Designing a minibinder against a cbb3-type cytochrome c oxidase subunit

The target is subunit III of the cbb3-type cytochrome c oxidase from Mesorhizobium.

Target sequence: MLAATALALLISGQLGNTADGKAAFESACGACHKKDGMGVAGLAPPLARADWAKSADPAMRTYLPLVVLNGISGKIVAGGKTFMSAMPPQKQHSDEELAAIAAYVVGTLNPPPAGWTDYTTAEIATLRTEKTDRKALLELRGKLVE

Starting binder sequence: SKENEELLREVREKMKKLGIEEDYIRAFFKAVRDAKESGNPPAFAMLMRGIRRLLEELEEEEEEAN

Predicted structure:
Amino acid sequence: MLAATALALLISGQLGNTADGKAAFESACGACHKKDGMGVAGLAPPLARADWAKSADPAMRTYLPLVVLNGISGKIVAGGKTFMSAMPPQKQHSDEELAAIAAYVVGTLNPPPAGWTDYTTAEIATLRTEKTDRKALLELRGKLVE
Amino acid sequence: SKENEELLREVREKMKKLGIEEDYIRAFFKAVRDAKESGNPPAFAMLMRGIRRLLEELEEEEEEAN
Repeated sequence: MLAATALALLISGQLGNTADGKAAFESACGACHKKDGMGVAGLAPPLARADWAKSADPAMRTYLPLVVLNGISGKIVAGGKTFMSAMPPQKQHSDEELAAIAAYVVGTLNPPPAGWTDYTTAEIATLRTEKTDRKALLELRGKLVE
Repeated sequence: SKENEELLREVREKMKKLGIEEDYIRAFFKAVRDAKESGNPPAFAMLMRGIRRLLEELEEEEEEAN
């Protein structure tokens, strides 16, 4: 009884009242990546069942927010297919909205990693201040998809 | 707009010069046209800003190849 009660409270506390990540994703990302996150051949790589999202490397957690904040352009290979990426920086999202989008992509459109917790606004705020150039993002992506 | 059409023409020319396959080029520009026709002007404007950055990358790649 006590152990079950404690587990229920912990689960409830972890399911906080964050912004609706699905709606935010569809509104902000769905025009190019589609509402199901499967992308568009040649133009927008998939965000659902994405190769980089399968990585057990802790650095995976920073990839998606950094790509949204800084953009990524030029040739990338995703799922064995080439894309000429044209994603511009999108710094207009609030920290809360970006955290919700990223949680939806990593935690719902992909299997969440073991021990997964939703993004916090504080960690998004920190990532927003980082100067991450395109080469650094491509190197990170390369490590995640190895 | 006319600026967007000129940008897309330049991107297509650079893709051809870099040896990107015609089937890929056709799929890319079909996807851009579909995005334009989707009735979401802010999303299309965002896409076109990204394509301008893509052109810059393609121009840098071409210069490095010379």

Every structure and every change in binding described here is a computed prediction, with nothing measured in the lab.

How does A35V, in the binder's second helix, change binding to the target? It boosts predicted binding. The alanine has no steady contact with the target, whereas valine just reaches target A31 and C32. Its two extra methyl groups may fill a little space at the edge of the interface. A35V is carried forward.

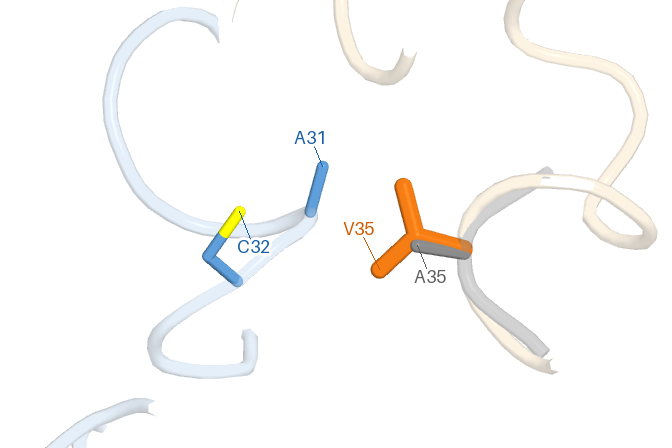
A35V beside target A31 and C32, with the old side chain in gray, the new one in orange and target residues in blue. Here and below, any dashes link polar atoms that lie close in one sampled model; the text follows the consensus of the predictions, so the two can differ.

What does G50D, in the third helix, do to affinity? It lowers the predicted affinity. The glycine lies lightly against target A86 and P88. Aspartate instead forms a hydrogen bond with target S73 and a salt bridge with R134, but the binder sits differently on the target. Those bonds probably come at the cost of a close fit that glycine allows, and G50 stays.

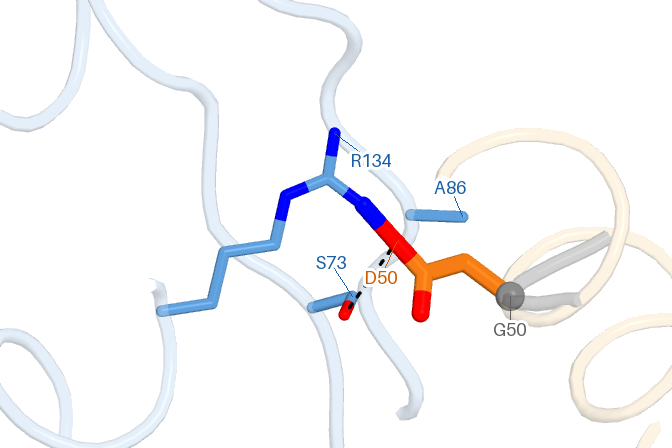
G50D with target S73, A86 and R134, the old binder laid onto the new pose.

Does F28L, in the second helix, weaken or strengthen the binder's grip? It weakens the modelled grip. The phenylalanine rests against two hydrophobic target residues, L43 and M84. With leucine, the binder cannot be placed reliably, so there are no new contacts to interpret. Leucine is also hydrophobic, which suggests that the ring's size and flat shape matter. The substitution is dropped.

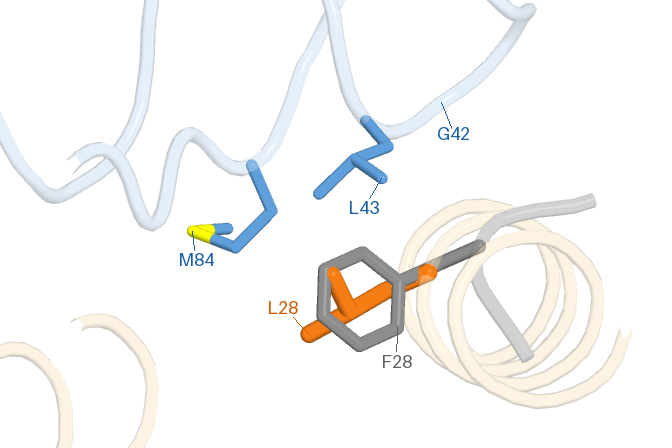
F28L with target G42, L43 and M84.

Does F28V compromise binding relative to the best design so far? Yes, it is predicted to. Again, no dependable arrangement of the complex emerges. Valine is shorter than leucine and branches close to the backbone, so it presumably cannot span target L43 and M84 as the ring does. The binder keeps F28.

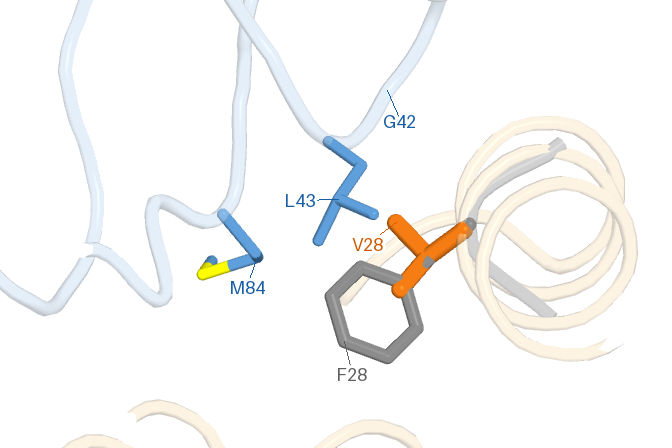
F28V with target G42, L43 and M84.

Does E57K, in the third helix, improve binding, or is it a liability? Neither, as the prediction is about neutral. Glutamate lies against target S73 and R134 and forms a salt bridge with the arginine. Lysine keeps both neighbours but brings a positive charge close to R134. Since reversing the charge makes so little difference, that salt bridge probably contributes little. E57K is not adopted.

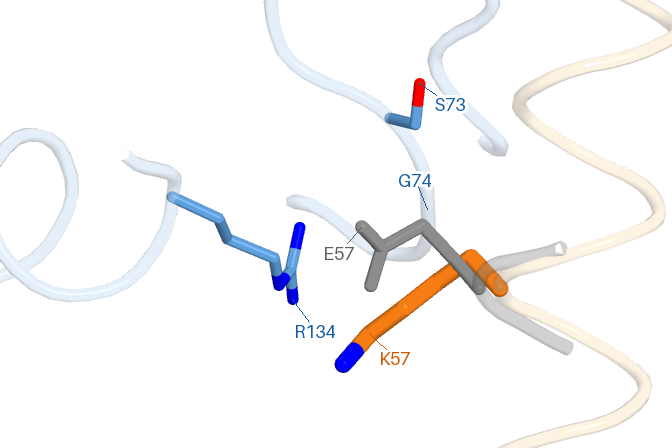
E57K with target S73, G74 and R134.

Would M15A, in the first helix, make this a worse binder or a better one? Far better, by prediction. Both methionine and alanine touch target M84, and elsewhere binder Y24 gains a contact with target K81. One reading is that the long methionine crowds M84, and that trimming it lets the surfaces settle together. M15A joins A35V in the best design so far.

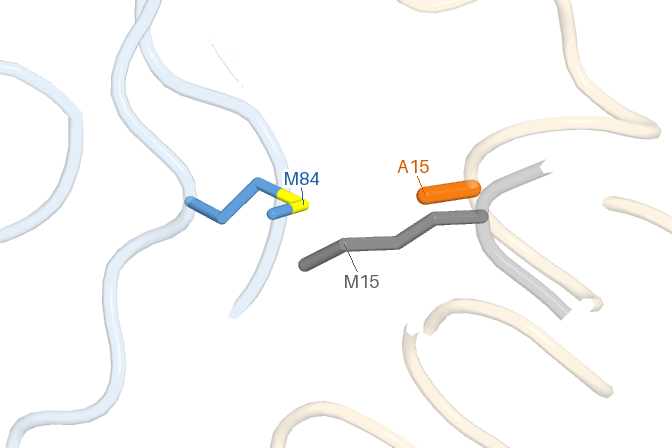
M15A with target M84.

How does M46Q/L47I/E57Y, all in the third helix, change binding? It erodes predicted binding. Glutamine keeps methionine's contact with target P88 and hydrogen-bonds to Q90. Position 47 leaves target L43 for C32. Tyrosine gives up the salt bridge at 57 but extends beyond target S73 and R134 to G74, K75 and L138. Target R134 also gains a backbone hydrogen bond with binder R53 and a salt bridge with binder E60.

Added contacts, then, need not add up to a better design. Losing the leucine against target L43 may be the cost, but the three substitutions cannot be judged separately, and none is kept.

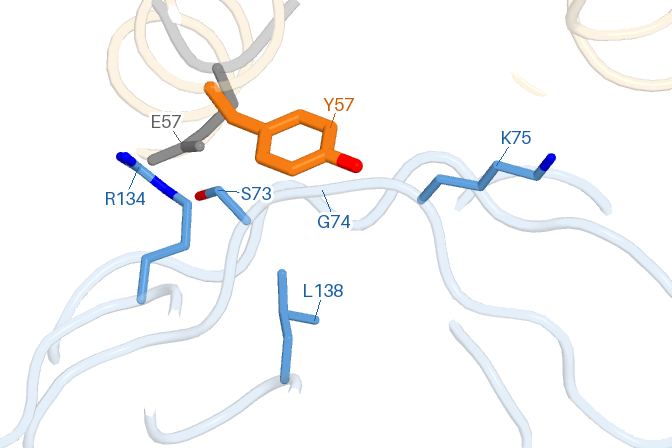
E57Y with target S73, G74, K75, R134 and L138.

What does L55Y do to affinity for the target? It leaves the computed affinity about where it was. Neither leucine nor tyrosine makes a lasting target contact from this spot on the third helix, which may be why a larger, more polar side chain matters so little. The best design so far is unchanged.

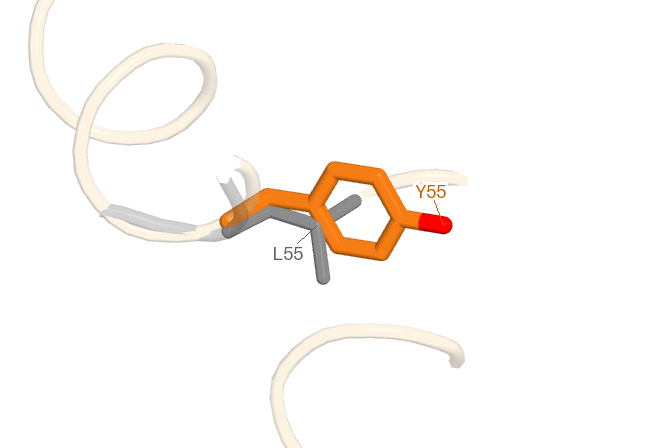
L55Y, with no target residue close enough to draw.

Does A27L/F28S/L47S loosen or tighten the grip? It greatly loosens the predicted grip. Beforehand, binder A27 touches target A41, F28 covers target G42, L43 and M84, and L47 also meets L43. Afterwards, the binder has no reliable placement. Two small polar serines probably strip away the hydrophobic cover for L43, though the bulkier residue at 27 may contribute too. The variant is set aside.

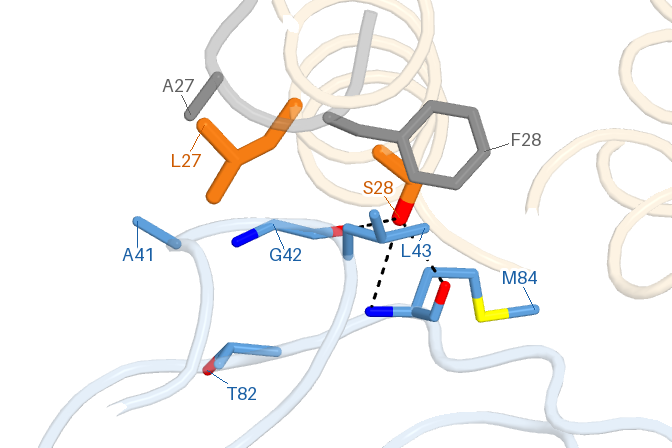
F28S and A27L with target A41, G42, L43, T82 and M84.

Does Y24D/L55Y/E57Q compromise binding? No, it is a predicted improvement. In the second helix, Y24 by now lies against target K81 and T82, and aspartate retains only T82. Position 55 still has no steady partner, while glutamine at 57 stays against target S73 and R134 without the salt bridge. These contacts do not explain the gain. L55Y is about neutral alone, but that does not tell us which substitution helps here. All three are carried forward.

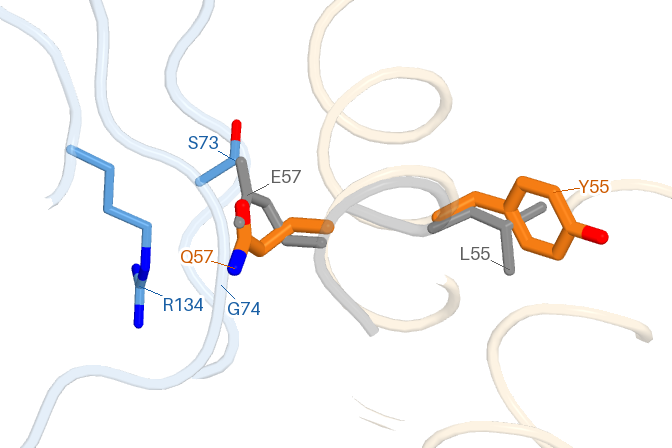
E57Q and L55Y with target S73, G74 and R134.

Is D23E, in the second helix, an asset or a liability? Neither, since modelled binding hardly moves. The substitution keeps the negative charge and adds one methylene group, and neither side chain holds a contact with the target. D23 stays.

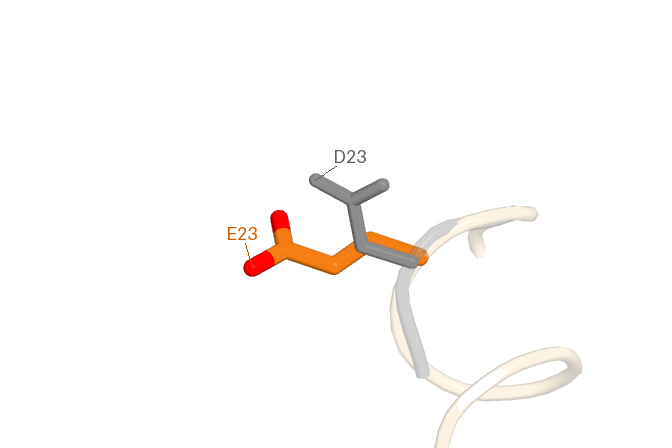
D23E, with no target residue near enough to show.

Would F28N make the design worse at binding or better? It is predicted to be far worse. The ring's contacts with target G42, L43 and M84 give way to a complex too uncertain to read. A small polar amide seems a poor partner for this hydrophobic patch, in keeping with the losses for leucine and valine. F28 is retained.

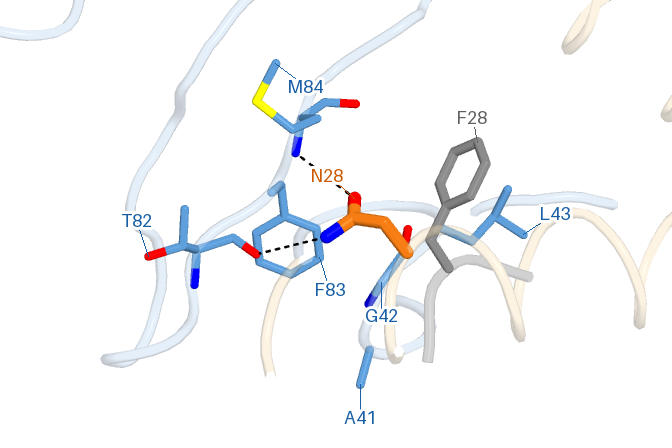
F28N with target residues including G42, L43, F83 and M84.

How does A27S change binding? It leaves predicted binding essentially as it is. Serine sits against target A41 just as alanine does, so there appears to be room for a hydroxyl group on this part of the second helix, but no reward for it. The binder keeps A27.

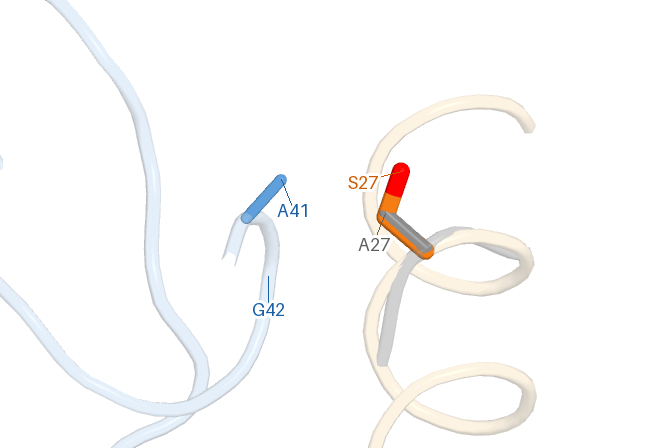
A27S with target A41 and G42.

What does A27K/A31K/A43V do to affinity? It sharply lowers the expected affinity. In the best design so far, binder A27 meets target A41, binder A31 fits against target V40 and L43, and binder A43, in the third helix, grazes target A31. The variant has no trustworthy bound position. Long, charged lysines plausibly fit badly where alanines approach a nonpolar loop, although no single substitution can be blamed. All three alanines stay.

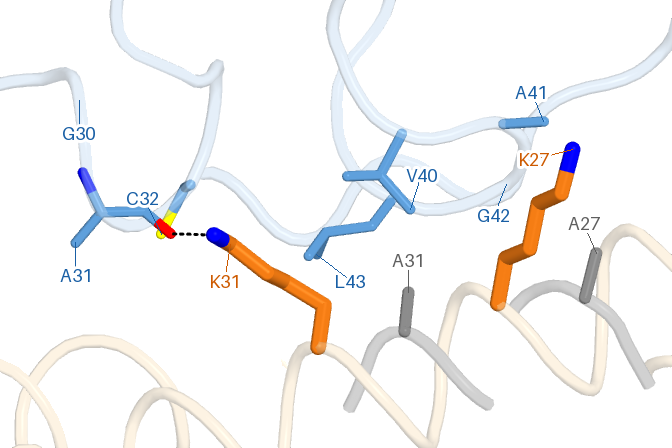
Binder A31K and A27K with target residues including A31, V40, A41 and L43.

Does A31K/N40T/L54F weaken or strengthen the hold on the target? It weakens the predicted hold severely, and the binder's placement becomes uncertain. Before the change, binder A31 meets target V40 and L43, the binder's loop residue N40 brushes target A31, and L54 in the third helix rests on target G74, M84 and A86. Sharing A31K with the previous variant makes that lysine a suspect, but crowding by phenylalanine or an altered loop could also matter. None is kept.

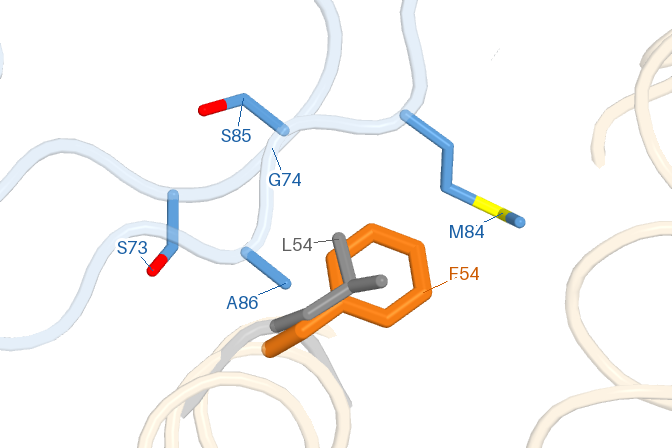
L54F with target S73, G74, M84, S85 and A86.

Does L54M compromise binding compared with the best design so far? Yes, computed binding suffers. Methionine keeps target G74 and M84 but exchanges A86 for S73, while binder I51 picks up the contact with A86. The branched leucine may fill this space more snugly than a flexible, unbranched chain, even though both are hydrophobic. L54 stays.

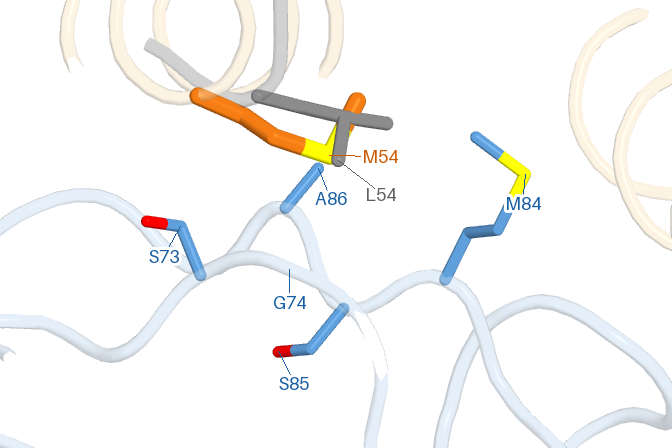
L54M with target S73, G74, M84, S85 and A86.

Does I20F, in the loop between the first two helices, help binding or hinder it? It is predicted to help. Isoleucine touches only target M84, while phenylalanine keeps that contact and reaches K75 and T82 on the target's strands. The broad ring probably covers the nonpolar parts of those side chains, extending the buried patch around M84. I20F is kept.

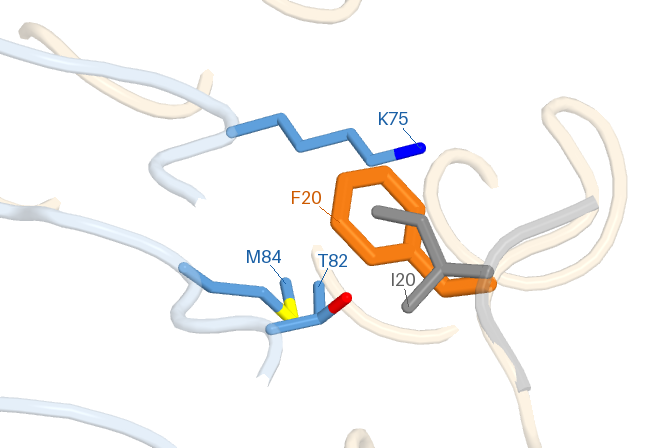
I20F with target K75, T82 and M84.

The best design overall carries M15A/I20F/Y24D/A35V/L55Y/E57Q. It is predicted to bind far better than the starting design, and its interface is modelled with confidence.

Final binder sequence: SKENEELLREVREKAKKLGFEEDDIRAFFKAVRDVKESGNPPAFAMLMRGIRRLYEQLEEEEEEAN

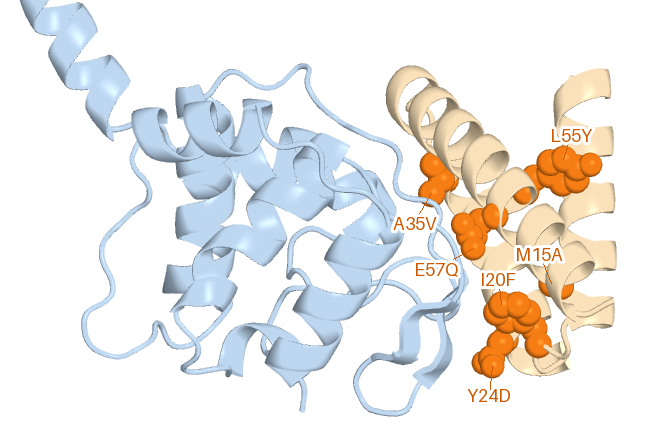
The whole final complex, with the target in pale blue, the binder in pale orange and side chains that differ from the start as orange spheres.

What, then, does this target want from a binder? The predictions favor closely fitted hydrophobic cover for target L43 and M84. Binder F28 spans both, and every smaller replacement tried fares worse. Around M84, they favor a small alanine at binder position 15, an aromatic ring at 20 and leucine at 54. Near L43, the favored design keeps binder L47 and small residues at 27 and 31, with valine at 35 reaching the neighbouring target helix. Binder M46 and R53 cover target P88 to Q90, though neither is tested alone.

The predictions give less reason to pursue polar bonds. Binder position 57 tolerates losing its salt bridge with target R134, which pairs with binder E61 in the final design, and aspartate at 50 gains such a bridge yet fares worse than glycine. They argue against shrinking F28 or making it polar and, less certainly because the substitutions come in groups, against replacing L47 or putting lysines at binder positions 27 and 31.